# Fitting a nanobody to a helix-turn-helix domain

A small helical protein gives a binder a mixed surface to work with. Aromatic rings and a methionine lie among glutamates, lysines and arginine, so the binder has to cover greasy patches while satisfying the charges beside them. Here the target is an AraC/XylS-type helix-turn-helix domain protein from Enterovibrio coralii, and the binder is a nanobody.

Target sequence: MLATALFISERSLQRRFKAVFGYTFKEALISARLENAKTLLAKGEKVSDVSIACGFNEPSYFSKSFKARFGYTPTQYREMTEKEEV

Starting nanobody: EVQLAESGGGLVEPGGSLRLSCAASGRTFSINRMGWGRQAPGKQRELVATINKKGRANYVDSVKGRFTISRDNAKNTVYLQMNSLKPEDTAVYYCNAEFKERFGFTYASWGQGTQVTVSS

Folding the sequences together gives this model.
């Protein structure tokens, strides 16, 4: 019975995660991908290559998601951070 | 969530100076990059300057040598010293801060903005 409680449905787990953290597993996944993207952009990698490497199927969605999260485009971020320590 | 409060905007003559301040409050597990953007009427918001946790600053070319970004990590406050102001610097200036939440993901917040007007 305890093992069953630990292996709850995906929907129930998403609700618990959101209740604790205020976001879903999908939001967490997108957040992790955008975090990786920041690292690659800071190294000077091309925006299109970063989009693919971080698991975004559509470059425009990547750019939109990145801007929505951080307030600047991937290109702006890359230009402002190429010389920063990671 | 992190709240950002800008101050220091105003009306100034060309060649003048202003100093902007922005304090971050609320959940402050870790404030990483801080910075300033600006939006002129009818234009898109553009980045102006950023500063990382270690104090390394970056600037867009149009403000290099005139603007200086700095931060006080103990106060979670970022500053923008704006010298030799030009009419084209007229914009609403927005503070930006990247913070880590408890789970380690990075988010960013923007402030409400402070008006800077450079006019003779």
């Amino acid at each position: 019975m305890l093992a069953t409680a630990l292996f709850i449905s995906e929907r129930s787990l998403q609700r618990r995660f959101k209740a604790v953290f205020g976001y879903t597993f999908k939001e967490a996944l997108i957040s992790a991908r955008l975090e990786n993207a920041k690292t690659l952009l800071a190294k000077g990698e091309k925006v299109s290559d970063v989009s693919i490497a971080c698991g975004f199927n559509e470059p425009s969605y990547f750019s939109k998601s990145f801007k929505a999260r951080f307030g600047y485009t991937p290109t702006q971020y890359r230009e402002m951070t190429e010389k920063e320590e990671v | 969530e992190v709240q950002l409060a800008e101050s220091g905007g105003g009306l100034v003559e060309p060649g003048g100076s202003l100093r902007l301040s922005c304090a971050a409050s609320g959940r402050t597990f870790s404030i990483n990059r801080m910075g300033w953007g600006r939006q002129a009427p009818g234009k898109q918001r553009e980045l102006v300057a950023t500063i990382n946790k270690k104090g390394r600053a970056n600037y867009v070319d149009s403000v290099k040598g005139r603007f200086t970004i700095s931060r006080d990590n103990a106060k979670n406050t970022v500053y923008l010293q704006m010298n030799s102001l030009k009419p084209e610097d007229t914009a609403v200036y927005y503070c930006n801060a990247e913070f880590k939440e408890r789970f380690g993901f990075t988010y960013a917040s923007w402030g409400q903005g402070t008006q800077v007007t450079v006019s003779s």

Numbering runs sequentially along each chain and follows no antibody scheme. Every structure and change in binding comes from a computer model judging predicted interfaces, with nothing measured. Each design mutates the baseline, the best nanobody so far, and is compared with it.

## The CDR3 flank and the CDR2 edge

The first design pairs Tyr107Ser with Ala108Tyr in CDR3 and is predicted to weaken binding. In the baseline, Tyr107 rests against the target's Arg69, while Ala108 touches Phe70 and forms a backbone-to-backbone hydrogen bond with Arg69. The mutant cannot be placed reliably. A ring at 108 may crowd that close approach, although losing the ring at 107 could also matter.

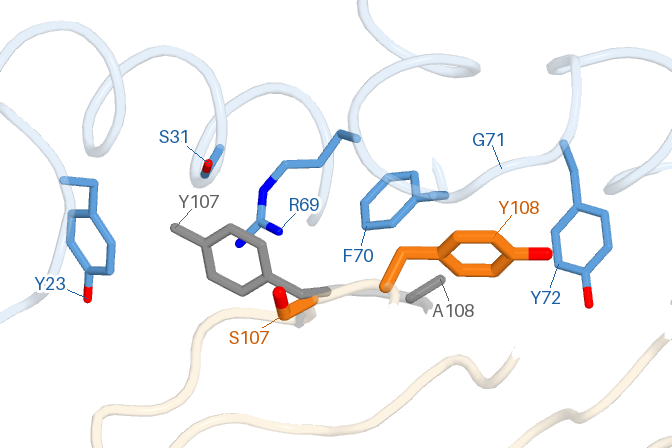
Tyr107Ser and Ala108Tyr near the target's Arg69 and Phe70, with old side chains gray, new ones orange and target residues blue. These views use one predicted model apiece and draw its polar contacts as dashes; only those that persist from model to model count as bonds in the text.

Arg56Lys, in CDR2, is predicted to be neutral. Lysine keeps the hydrogen bond to the target's Lys83 backbone but loses contact with Glu84, and the nanobody's Arg45 gains a backbone hydrogen bond to Gln76. Either positive side chain seems to serve, and the baseline stays.

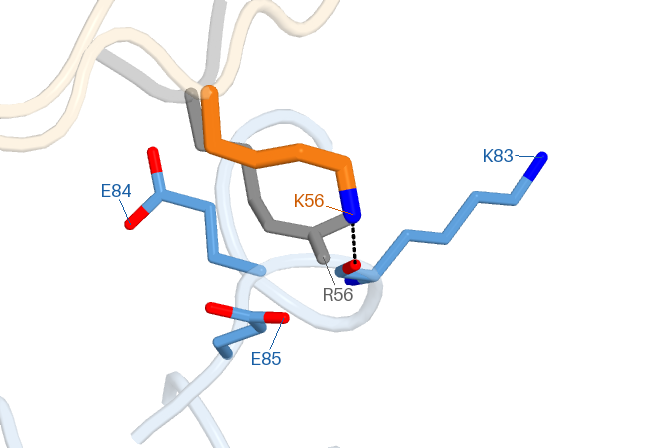
Arg56Lys beside the target's Lys83, Glu84 and Glu85.

Combining Tyr59Leu in CDR2 with Ala108Trp gives a poorer predicted binder. Tyr59 only grazes the target's Met80, so suspicion falls on the bulky tryptophan at a position where the backbones meet. With two mutations and no dependable model of the complex, that remains an inference.

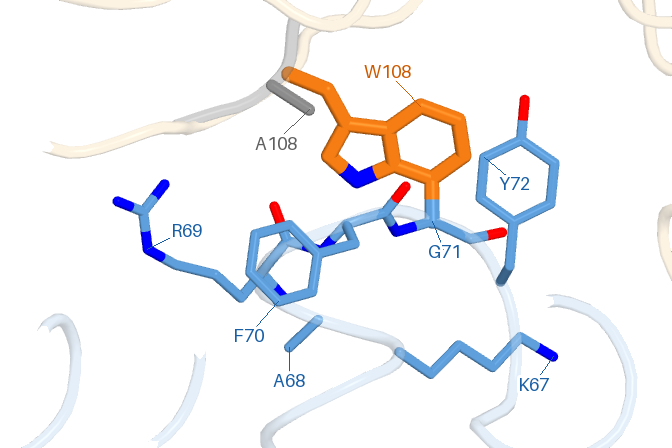
Ala108Trp near the target's Arg69, Phe70 and Gly71.

Tyr107Arg alone is predicted to be tolerated. The arginine lies against the target's Arg69 as the tyrosine did, despite their like charges. Flat guanidinium groups can stack, which may offset the repulsion.

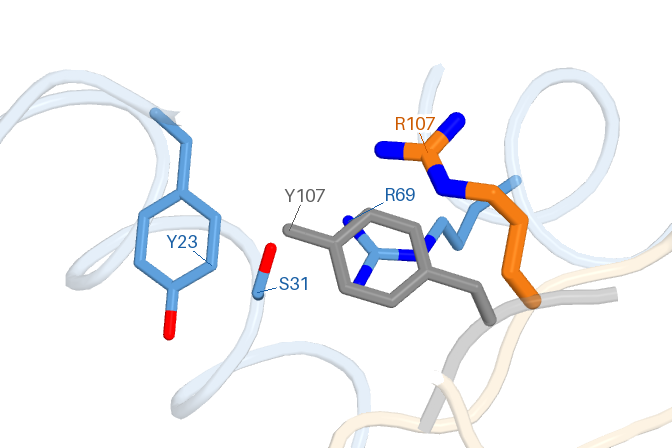
Tyr107Arg with the target's Arg69, Tyr23 and Ser31.

Lys54Ser in CDR2, together with Tyr107Lys, is predicted to be harmless. Serine cannot make Lys54's salt bridge to the target's Glu85, and lysine replaces the ring beside Arg69. The mutant's placement is uncertain, however, so contacts cannot explain the result, and neither mutation is kept.

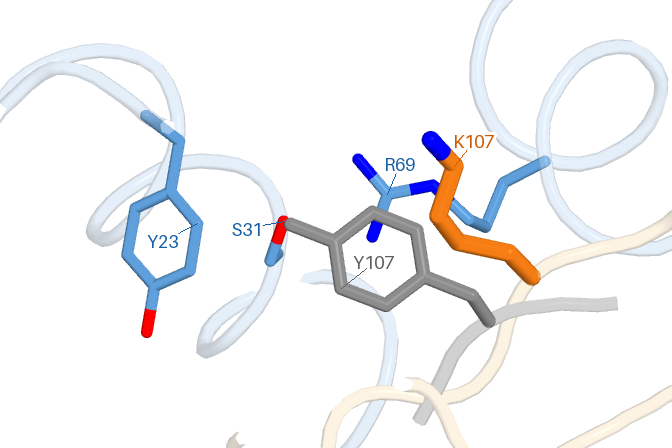
Tyr107Lys near the target's Arg69 and Tyr23.

## CDR3 at the aromatic patch

Phe103Leu leaves predicted binding about the same. The phenylalanine touches the target's Phe21, whereas leucine settles against Tyr23, and the nanobody's Ala108 loses its backbone bond to Arg69. This patch apparently accepts a hydrophobic side chain without a ring.

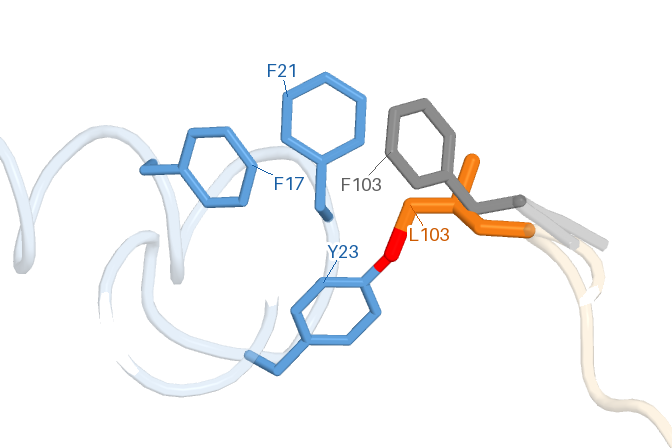
Phe103Leu among the target's Phe17, Phe21 and Tyr23.

Arg33Gly in CDR1 plus Phe103Tyr is also predicted to be neutral. Glycine gives up the salt bridge to the target's Glu84, while tyrosine spreads across Phe21, Gly22 and Tyr23. The nanobody's Arg45 and Trp110 gain hydrogen bonds, and its Asn58 loses one. Gains and losses may simply cancel.

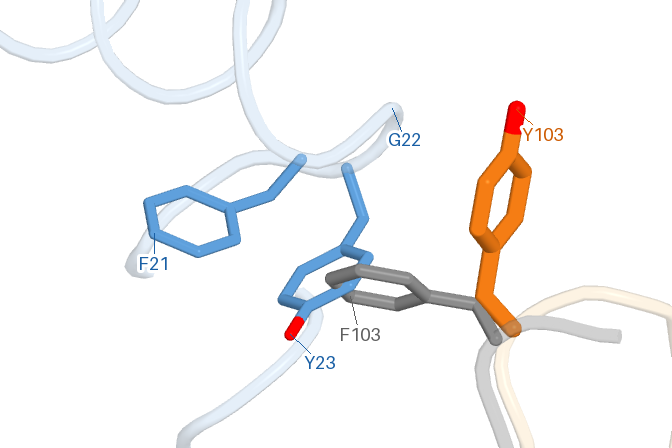
Phe103Tyr by the target's Phe21, Gly22 and Tyr23, with the old binder laid onto the new pose.

The pairing of Phe103Leu and Tyr107Phe is predicted to be tolerated. Leucine now reaches both Phe21 and Tyr23 on the target, and phenylalanine preserves the contact with Arg69, suggesting that the hydroxyl at 107 adds little. The starting nanobody remains the baseline.

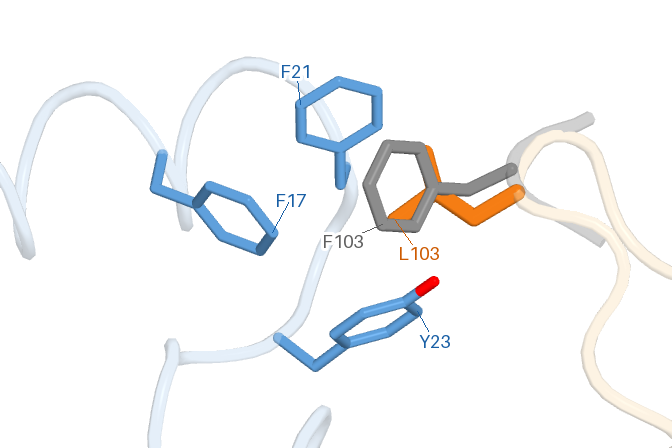
Phe103Leu against the target's Phe21 and Tyr23.

## CDR3 around Glu35 and Lys38

Thr106Asn with Tyr107Arg makes no appreciable difference to predicted binding. Threonine hydrogen-bonds to the target's Glu35 and touches Phe70. Asparagine keeps the Glu35 bond and adds backbone bonds to Glu35 and Arg69, but leaves Phe70, while Arg107 again lies beside Arg69. Extra hydrogen bonds need not help, since polar groups must shed water to make them.

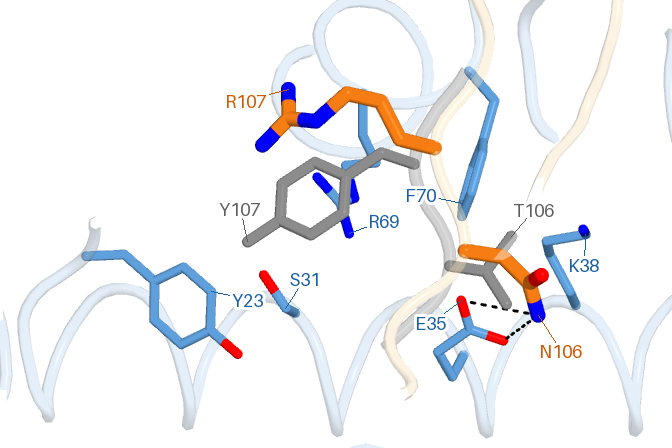
Thr106Asn and Tyr107Arg near the target's Glu35, Arg69 and Phe70.

Glu98Ala and Phe105Ser together are predicted to be damaging. In the baseline, Glu98 forms a salt bridge with the target's Lys38 and a hydrogen bond with Tyr72, while Phe105 covers Tyr23, Ala28, Ser31 and Ala32. The model finds no convincing arrangement for the mutant. Losing either the charge or the ring could be responsible.

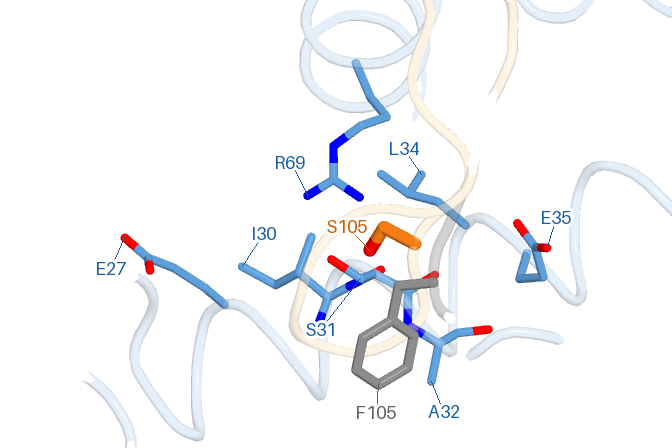
Phe105Ser near the target's Ser31, Ala32 and Glu35, with the variant laid onto the earlier design's pose.

A design carrying Glu98Gly and Thr106Ser is predicted to weaken binding, and its position on the target is unclear. Serine retains a hydroxyl that could reach the target's Glu35, but glycine offers nothing to Lys38 or Tyr72. Losing Glu98 is the likelier cause, though it is never tested alone.

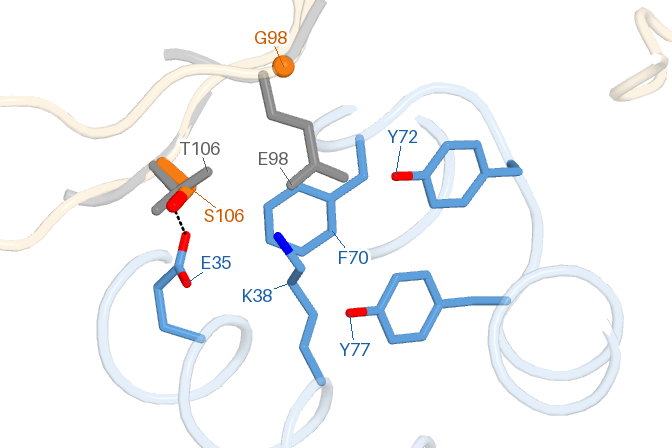
Glu98Gly and Thr106Ser near the target's Glu35, Lys38 and Tyr72.

Thr106Ser with Ala108Gly is predicted to be beneficial and becomes the baseline. Serine hydrogen-bonds to both Glu35 and Lys38 on the target, while glycine keeps the backbone bond to Arg69. Both give up contact with Phe70 in this model. Elsewhere on the nanobody, Asn96 meets the target's Tyr72, Arg45 and Trp110 gain hydrogen bonds, and Asn58 stops leaning on Met80. Shedding methyl groups may let the loop sit closer, but the credit belongs to the pair.

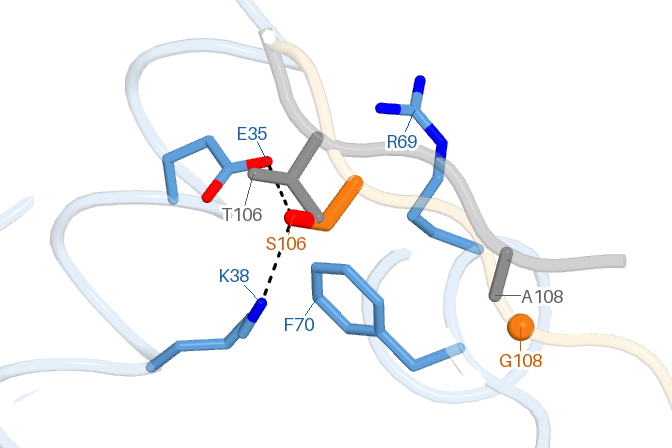
Thr106Ser and Ala108Gly with the target's Glu35, Lys38, Arg69 and Phe70.

From there, Phe105Tyr plus Ser106Arg is predicted to be deleterious. Tyrosine still touches the target's Tyr23 and Ser31 but loses Ala28 and Ala32, perhaps because its hydroxyl suits that nonpolar surface poorly. Arginine forms a salt bridge with Glu35, yet puts a positive charge beside Lys38, where serine had a hydrogen bond. Either could account for the decline.

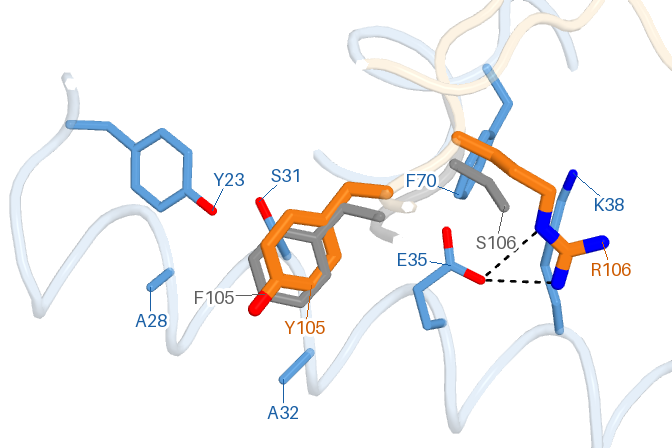
Phe105Tyr and Ser106Arg by the target's Ala28, Ala32, Glu35 and Lys38.

## CDR1 and CDR2 on the C-terminal helix

Asn58Tyr in CDR2 is predicted to strengthen binding and is carried forward. Asparagine hydrogen-bonds to the target's Met80 backbone. Tyrosine instead lies against Met80 and Lys83 and hydrogen-bonds to Glu79. A ring with a polar tip plausibly suits this greasy patch with a charged rim. The predicted gain comes from one mutation, even though the nanobody's Arg33, Arg45 and Trp110 lose hydrogen bonds.

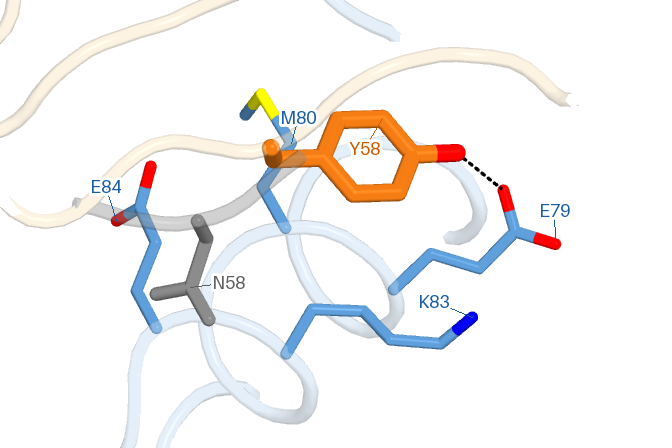
Asn58Tyr against the target's Glu79, Met80 and Lys83.

Adding Arg33Ile in CDR1 and Asn52Thr in CDR2 yields a better predicted binder, and both join the baseline. Isoleucine trades arginine's Met80 contact and Glu84 salt bridge for contact with the target's Tyr77. Threonine hydrogen-bonds to Glu84, which asparagine only touched, and so may take over as its polar partner. The nanobody's Arg56 also gains bonds to the Glu79 and Met80 backbone, and Asn96 to that of Phe70. The two mutations' contributions cannot be separated.

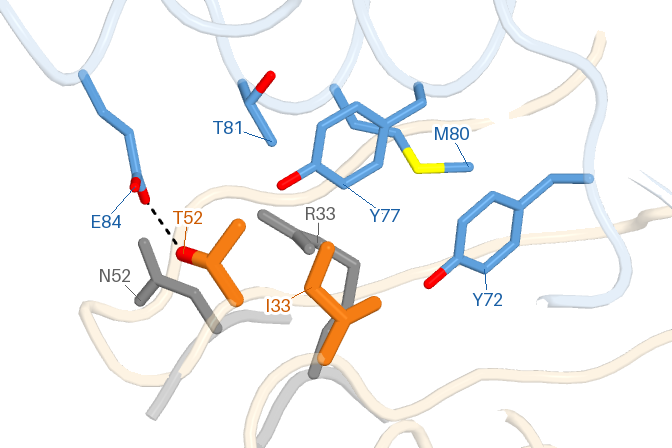
Arg33Ile and Asn52Thr near the target's Tyr77, Met80 and Glu84.

Thr52Val with Lys54Phe is predicted to be harmful. Both original residues touch the target's Glu84, and neither replacement holds a lasting contact. Arg56 also loses its bond to the Glu79 backbone. Valine has threonine's shape without the hydroxyl, and phenylalanine removes a positive charge, so the pair probably leaves this acidic region poorly matched.

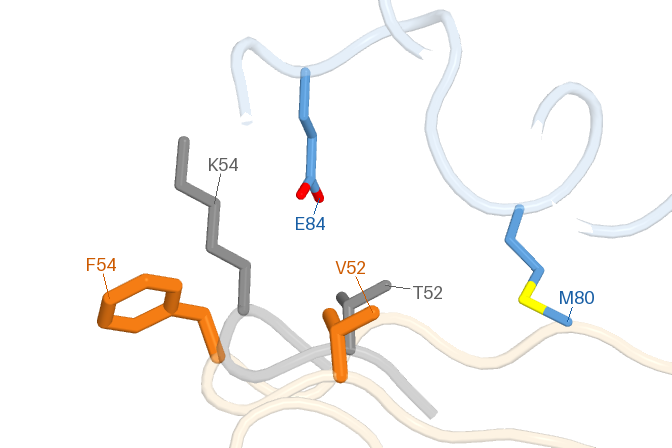
Thr52Val and Lys54Phe near the target's Met80 and Glu84.

## What the target wants

The best design carries Arg33Ile, Asn52Thr, Asn58Tyr, Thr106Ser and Ala108Gly. It is a far better predicted binder than the starting nanobody, with moderate confidence in its modelled interface.

Final nanobody: EVQLAESGGGLVEPGGSLRLSCAASGRTFSINIMGWGRQAPGKQRELVATITKKGRAYYVDSVKGRFTISRDNAKNTVYLQMNSLKPEDTAVYYCNAEFKERFGFSYGSWGQGTQVTVSS

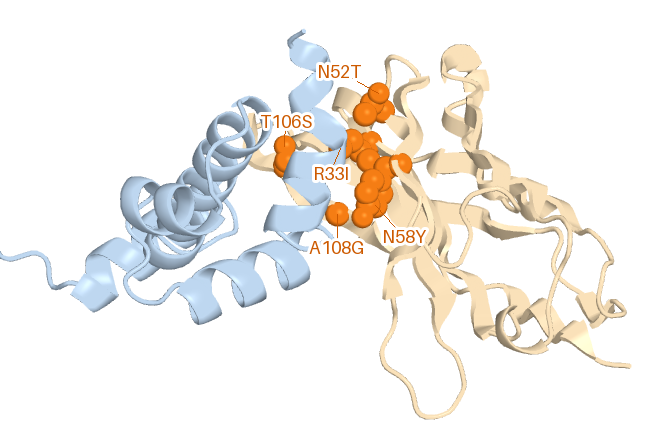
The whole final complex, with the target pale blue, the binder pale orange and side chains that differ from the start as orange spheres.

In CDR3, the predictions favor an acidic Glu98 facing the target's Lys38 and Tyr72, and a nonpolar Phe105 ring over Ala28 and Ala32. They also favor a small, polar Ser106 between Glu35 and Lys38, combined with Gly108 where the backbone meets Arg69. Positions 103 and 107 look more forgiving, accepting several substitutions with little predicted change.

Along the target's C-terminal helix, the predictions favor Tyr58 across Met80 and Glu79, the only improvement isolated to one mutation. They also favor a hydrophobic Ile33 against Tyr77 together with Thr52's hydroxyl at Glu84, and accept either arginine or lysine at 56.

The changes to avoid, all inferred from paired mutations, are large rings at 108, loss of the acid at 98, serine or tyrosine at 105, arginine at 106, and hydrophobic replacements at 52 and 54 beside the target's Glu84.